Editing a nanobody against a MaoC-like dehydratase domain

A tryptophan, the only one in the target, stands out in a largely helical site lined with leucines and phenylalanines. The target is the N-terminal MaoC-like dehydratase domain of a protein from Pseudomonadota, and the binder is a nanobody. Nothing here is measured in a laboratory: every structure is computed, and every outcome is a prediction.

Target sequence: MVDPLTTFEAAEIGRPLREGHIRLTQADVDAFCALLGYDDPAYRADAPGGPVAPTSMGLTFGLRLGWEADVFPPGAIRVGDRNRYGVPARPGDDLTTVLTITARFVRRERKFLEYEMVTRNRTGDLVCSVAFTAIVP

Starting nanobody: QVQLQESGGGLVQAGGSLRLSCAASAADRGIVGMGWYRQAPGKERAAAAAADSGGGTTAADSVKGRFTISRDNAKNTVYLQMNSLKPEDTAVYYCAALSWRSTITMYWGQGTQVTVSS

Residues are numbered sequentially along each chain, not by an antibody scheme. In the starting model, the binder's CDR3 lays W100 against target I22, L24, D28, M57, T60, F61 and R64, while its R101 hydrogen-bonds with target R64 and that tryptophan, W67. Binder V32, A50, L98 and M106 cover a hydrophobic patch formed by target F32, L35 and L36. In CDR2, binder D52 hydrogen-bonds to target Y38 and S56. Edits always name binder residues, and each variant is made from the running best, initially the starting nanobody.

1. What happens with A50I/S53D/L98V/M106F? Result: The combination is predicted to be severely damaging and is dropped. In the running best, framework-adjacent A50 of CDR2 rests on target L36, and S53 grazes target L59 and L63. In CDR3, L98 lies against target F32 and L35, and M106 against L35. The variant has no reliable docked model, so its new contacts are unknown. Reshaping several side chains over one patch while adding a charge near leucines may spoil the fit, but this variant cannot assign the blame.

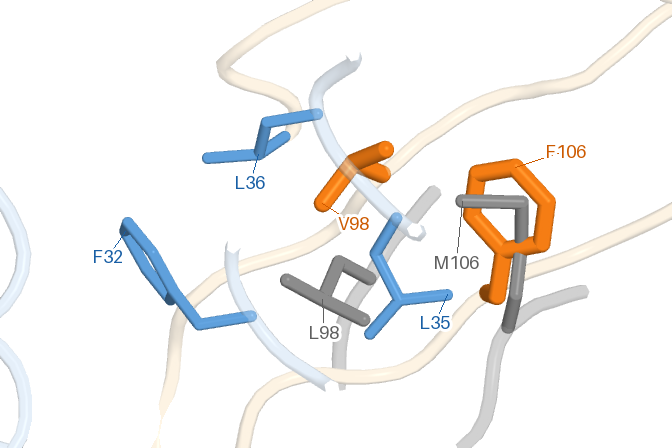
Binder edits L98V and M106F near target F32, L35 and L36, with old side chains in gray, new ones in orange and target residues in blue. These views use one predicted model apiece and draw its polar contacts as dashes; the discussion ignores those that don't recur across predictions.

2. How does L98V fare alone? Result: This edit is predicted to be damaging, and the binder keeps L98. The leucine reaches target F32 and L35, whereas the valine variant cannot be placed with confidence. Valine is also hydrophobic, but it is shorter and branches next to the backbone, so it probably cannot fill the same space. The drop is smaller than in variant 1, suggesting that the other edits there add to the harm.

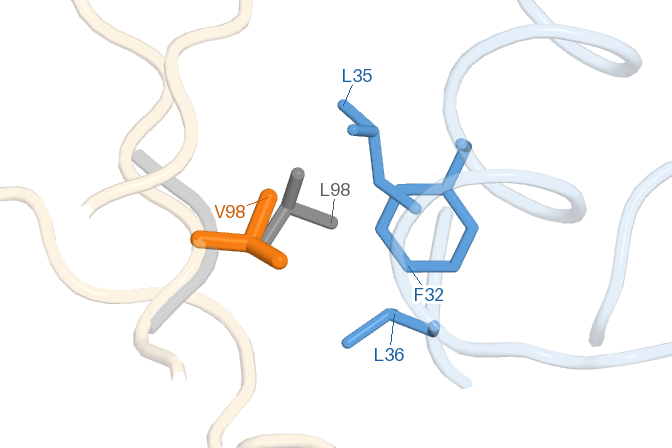
Binder edit L98V beside target F32, L35 and L36.

3. What is the effect of T58A/W100K? Result: The pair is predicted to be tolerated, with no real gain, and is not kept. Binder T58 in CDR2 touches target Y38, while A58 touches L36 instead. K100 gives up much of the tryptophan's broad packing but still meets target I22, forms a salt bridge with target D28, and hydrogen-bonds to the backbone of target R23 and, through its own backbone, to R64. The binder shifts, bringing its A50 onto target L35 and breaking the hydrogen bonds from binder Y37 to target A34 and binder R101 to target R64. New polar contacts plausibly offset the lost ones.

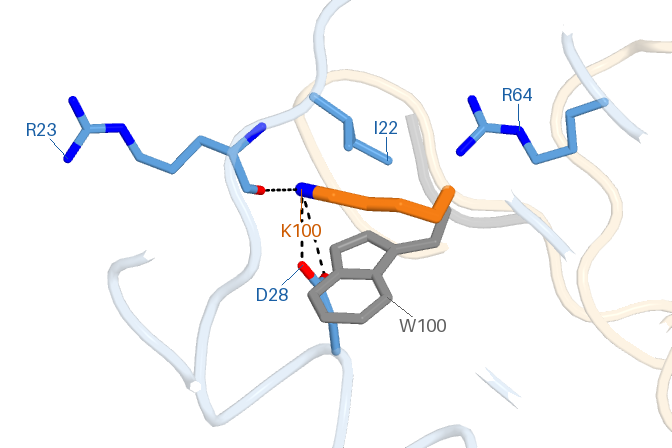
Binder edit W100K with target I22, R23, D28 and R64, the old binder laid onto the new pose.

4. What does D52N do? Result: The prediction is that it is damaging, so D52 stays. The CDR2 aspartate hydrogen-bonds to target Y38 and S56, and the asparagine variant yields no dependable pose. The two side chains are nearly the same size, but asparagine is neutral and replaces an accepting oxygen with a donating amide group. That may suit this hydrogen-bond arrangement poorly, although it does not show that the position needs a charge.

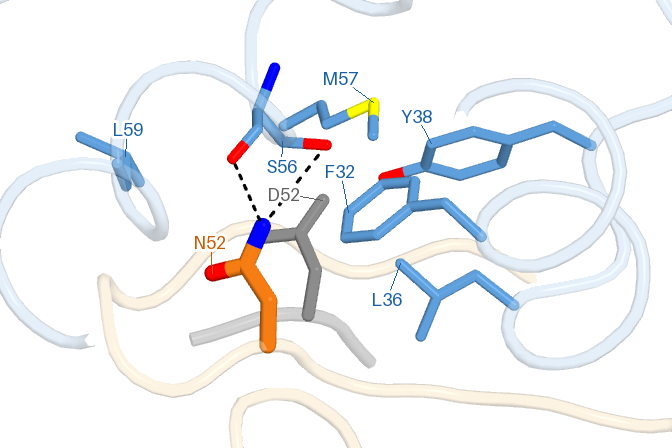
Binder edit D52N among target F32, L36, Y38 and S56.

5. How does D28T/R29K/S53N/G54D compare? Result: These edits are predicted to be tolerated, leaving the running best unchanged. In CDR1, the binder's D28 and R29 only brush target W67, with R29 also near target D70. T28 makes no lasting contact, and K29 still brushes W67. In CDR2, N53 remains as marginal as serine beside target L59 and L63. Binder G54 hardly reaches target L59, but D54 rests against L59 and Y85 and hydrogen-bonds to the tyrosine. That added contact at the rim brings no net benefit in this combination.

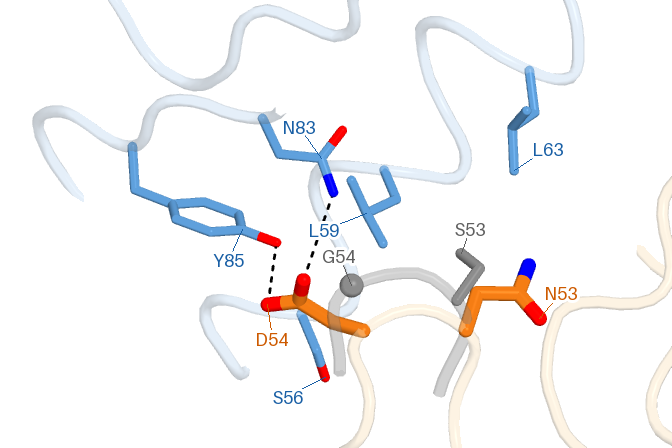
Binder edits G54D and S53N near target L59, L63 and Y85.

6. What follows from I31V/G54N/G56D/L98G? Result: A damaging effect is predicted, and the variant is set aside. Binder I31 in CDR1 and G54 and G56 in CDR2 make only glancing contact with target W67, L59 and Y38, respectively. No trustworthy complex emerges after the edits. L98G is the natural suspect, because it removes the side chain covering target F32 and L35, where even valine does poorly. The other edits are not tested separately and may contribute.

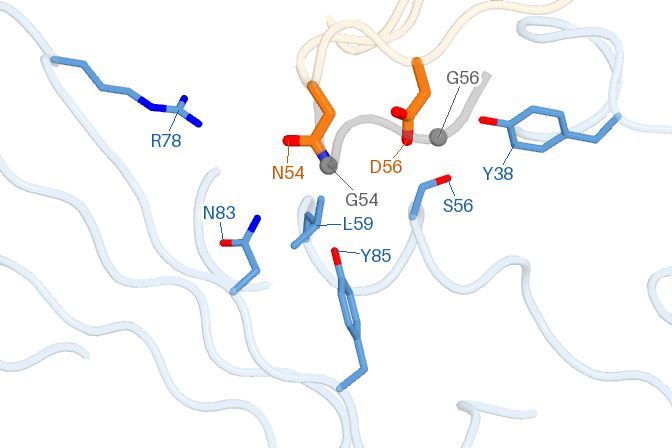
Binder edits G54N and G56D near target Y38, S56, L59 and Y85.

7. What about G56Y? Result: Tyrosine is predicted to be tolerated, but it offers no advantage and is not adopted. Binder G56 scarcely meets target Y38, whereas Y56 leans on target S56. Meanwhile, binder D52 loses its hydrogen bond to target Y38. This part of CDR2 evidently has room for a large ring, and the gained and lost contacts may roughly cancel.

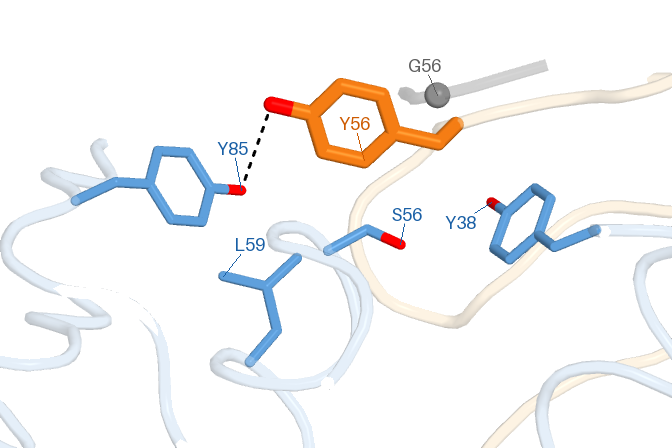
Binder edit G56Y beside target Y38 and S56.

8. How does the design respond to M34Y/I104D? Result: This pair is predicted to be strongly damaging and is discarded. Binder M34, at the end of CDR1, has little contact with target L36, while I104 in CDR3 sits on target A31. The variant's position on the target is uncertain. Aspartate would put a charge against a nonpolar surface, and since position 34 usually points into a nanobody's core, tyrosine could disturb the loop's support. Either or both could explain the loss.

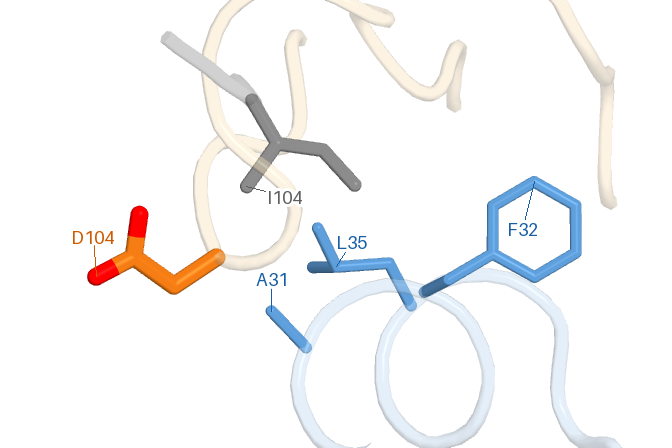
Binder edit I104D near target A31, F32 and L35, the variant laid onto the earlier design's pose.

9. What comes of R29W/G30Y/G33S/D52P? Result: The set is predicted to be damaging and goes no further. Beforehand, binder R29 and G30 skim target W67, G33 skims target L36, and D52 bonds to target Y38 and S56. Afterward, no pose is reliable. Proline cannot make the aspartate's hydrogen bonds and constrains the CDR2 backbone, which may matter. With so many simultaneous edits, the outcome says little about the aromatic rings added to CDR1.

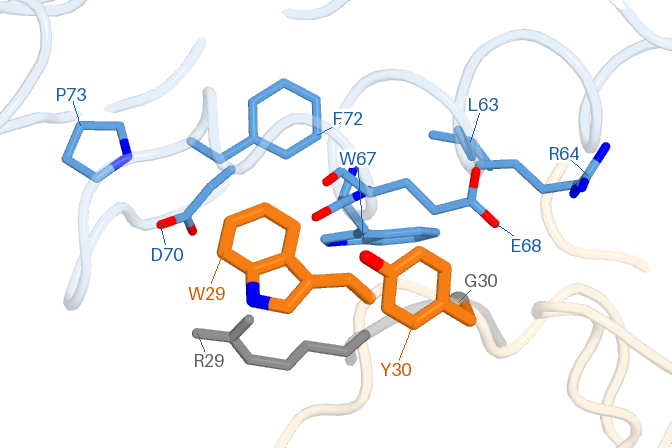
Binder edits R29W and G30Y near target L63, R64, W67 and E68, the variant laid onto the earlier design's pose.

10. What happens with G30L/L98R? Result: A heavily damaging effect is predicted, and neither edit is retained. Binder G30 is only just in reach of target W67, whereas L98 is seated on target F32 and L35. The variant gives no convincing docked structure. Arginine would bring a charged group into that hydrophobic patch, a likely cause of the loss, although the effect of L30 cannot be separated from it.

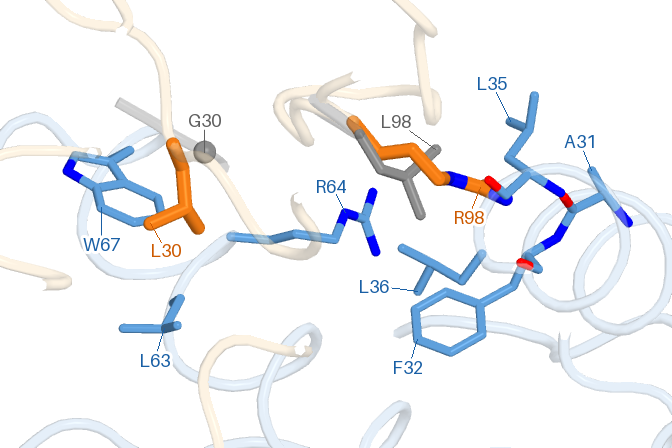
Binder edits L98R and G30L with target F32, L35, L63 and W67, the variant laid onto the earlier design's pose.

11. How does L98M fare? Result: Methionine is predicted to be tolerated, and leucine remains in the running best. Binder M98 covers the same target residues, F32 and L35, and binder R101 picks up a contact with target E68. Together with the valine result, this suggests that position 98 needs a nonpolar side chain with enough reach, which both leucine and methionine provide.

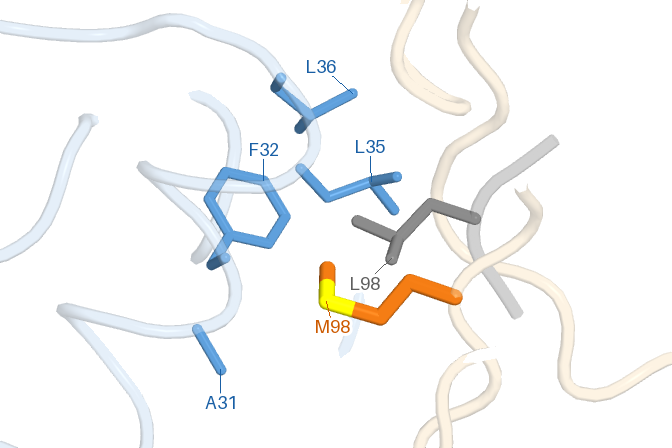
Binder edit L98M against target A31, F32, L35 and L36.

12. What is the effect of D28I/V32L/G33N/A51F? Result: The variant is predicted to be damaging and is passed over. In CDR1, binder V32 fits against target F32 and T60, while binder D28 and G33 lie at the fringes of target W67 and L36. A51 in CDR2 has no stable contact with the target. The edited binder cannot be docked confidently. Larger side chains at positions 32 and 33 might crowd the interface, and F51 might strain the nanobody itself, but the contacts do not identify a cause.

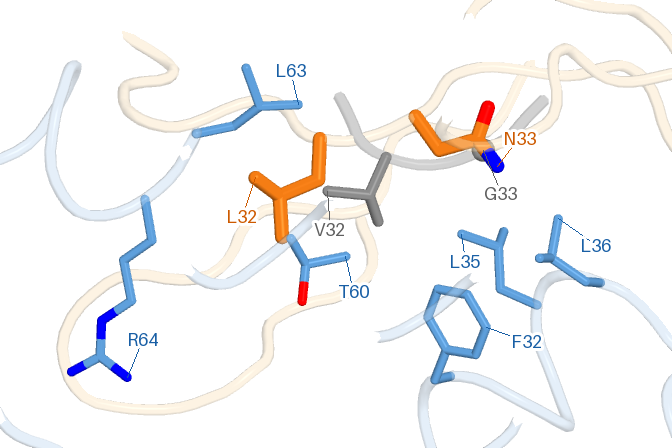
Binder edits V32L and G33N near target F32, L35, L36 and T60.

13. What does G30F/S53A do? Result: The pair is predicted to be highly advantageous and becomes the running best. Where binder G30 merely brushes target W67, F30 nestles against target L63, R64 and W67. A53 is marginal, like the serine it replaces, and only grazes target L63. Elsewhere, binder A50 gains contact with target L35, M106 with target A34, and the backbone of I104 hydrogen-bonds to target D28. Binder D52 loses its bonds to target Y38 and S56, and W100 leaves target D28. The ring filling space beside W67 is the likeliest source of the gain, though neither edit is tested alone. Tyrosine and leucine at position 30 appear earlier only alongside other suspect edits, so those variants do not contradict this reading.

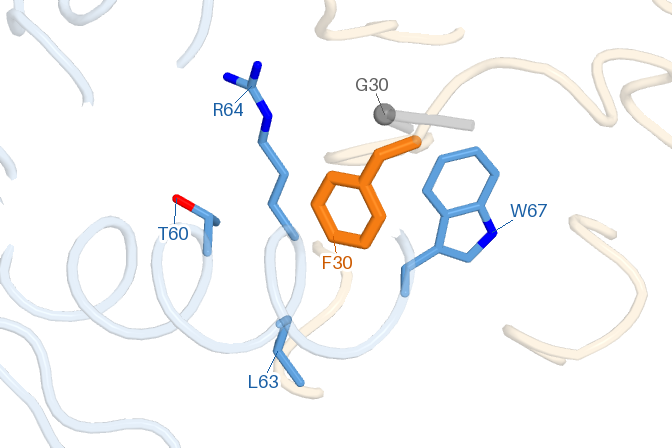
Binder edit G30F with target T60, L63, R64 and W67, the old binder laid onto the new pose.

14. What follows from V32P? Result: Proline is predicted to be advantageous and is carried forward with F30 and A53. Binder V32 contacts target F32 and T60. P32 keeps the contact with F32, while binder F30 now extends to target T60. Proline is compact and nonpolar and restricts the backbone, so it may hold CDR1 in a shape that seats the phenylalanine well. The contacts alone change too little to establish this.

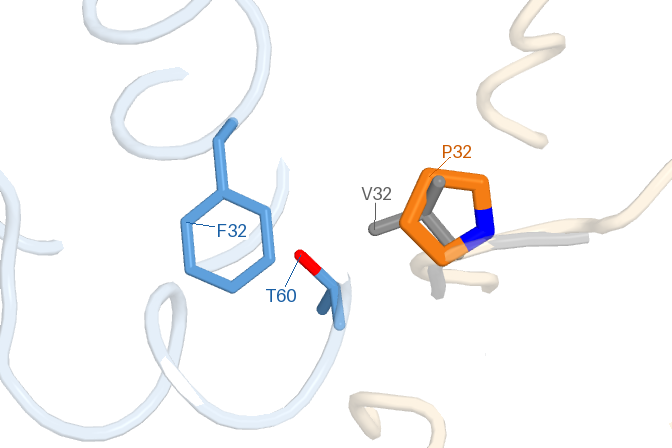
Binder edit V32P beside target F32 and T60.

15. How does G33A/D52T/G56V/M106R compare? Result: An advantageous effect is predicted, and all these edits join the running best. Binder G33 lightly touches target L35, and A33 adds faint contact with target F32 and L36. In the model preceding the edits, binder D52 lies on target F32 and L36 and again hydrogen-bonds to target S56. T52 keeps the packing without that bond. V56 reaches target S56, where glycine has no steady contact. R106 gives up methionine's packing on target A34 and L35, only skimming A34, and binder L98 loses a contact with target A31. Threonine's methyl group, which asparagine lacks, may suit the nonpolar surroundings, but the gain belongs to the set as a whole.

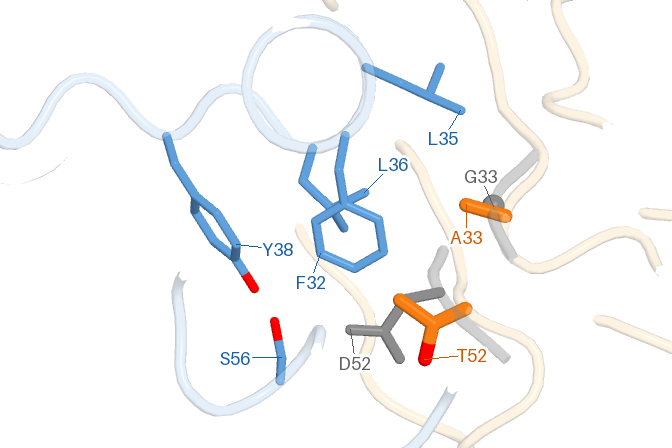
Binder edits D52T and G33A near target F32, L35, L36 and S56.

The overall best is variant 15, which carries G30F/V32P/G33A/D52T/S53A/G56V/M106R. It is predicted to be far better than the start, and its interface is modelled with confidence.

Final nanobody: QVQLQESGGGLVQAGGSLRLSCAASAADRFIPAMGWYRQAPGKERAAAAAATAGGVTTAADSVKGRFTISRDNAKNTVYLQMNSLKPEDTAVYYCAALSWRSTITRYWGQGTQVTVSS

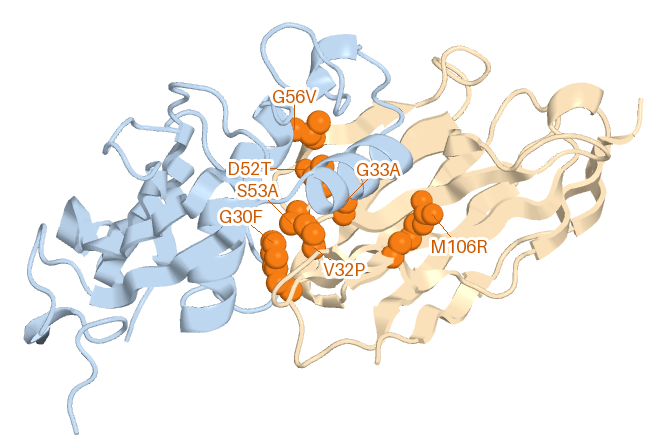
The whole final complex, with the target in pale blue, the binder in pale orange and side chains that differ from the start as orange spheres.

For this target, the predictions favor close nonpolar packing across the helices. At binder position 30 they favor phenylalanine against target T60, L63, R64 and W67, with a compact proline at 32, which rests on target T60 in the final model. The patch of target F32, L35 and L36 suits leucine or methionine at binder position 98, flanked by small residues such as A50 and T52. Binder W100 covers target I22, T60, F61 and R64, although lysine is tolerated there alongside T58A in a shifted pose. Binder I104 covers target A31. Hydrogen bonds tie binder Y37 and T58 to the target's backbone, and the backbones of binder R101 and I104 to target R64 and D28.

The predictions argue against valine at binder position 98 and asparagine at 52, each tested alone in the starting design. Less certainly, because the edits come in groups, they disfavor glycine or arginine at 98, aspartate at 104, proline at 52 and added bulk at 32 to 34. Rim positions such as 54 and 56 accept larger side chains, but an extra contact there does not by itself promise stronger predicted binding.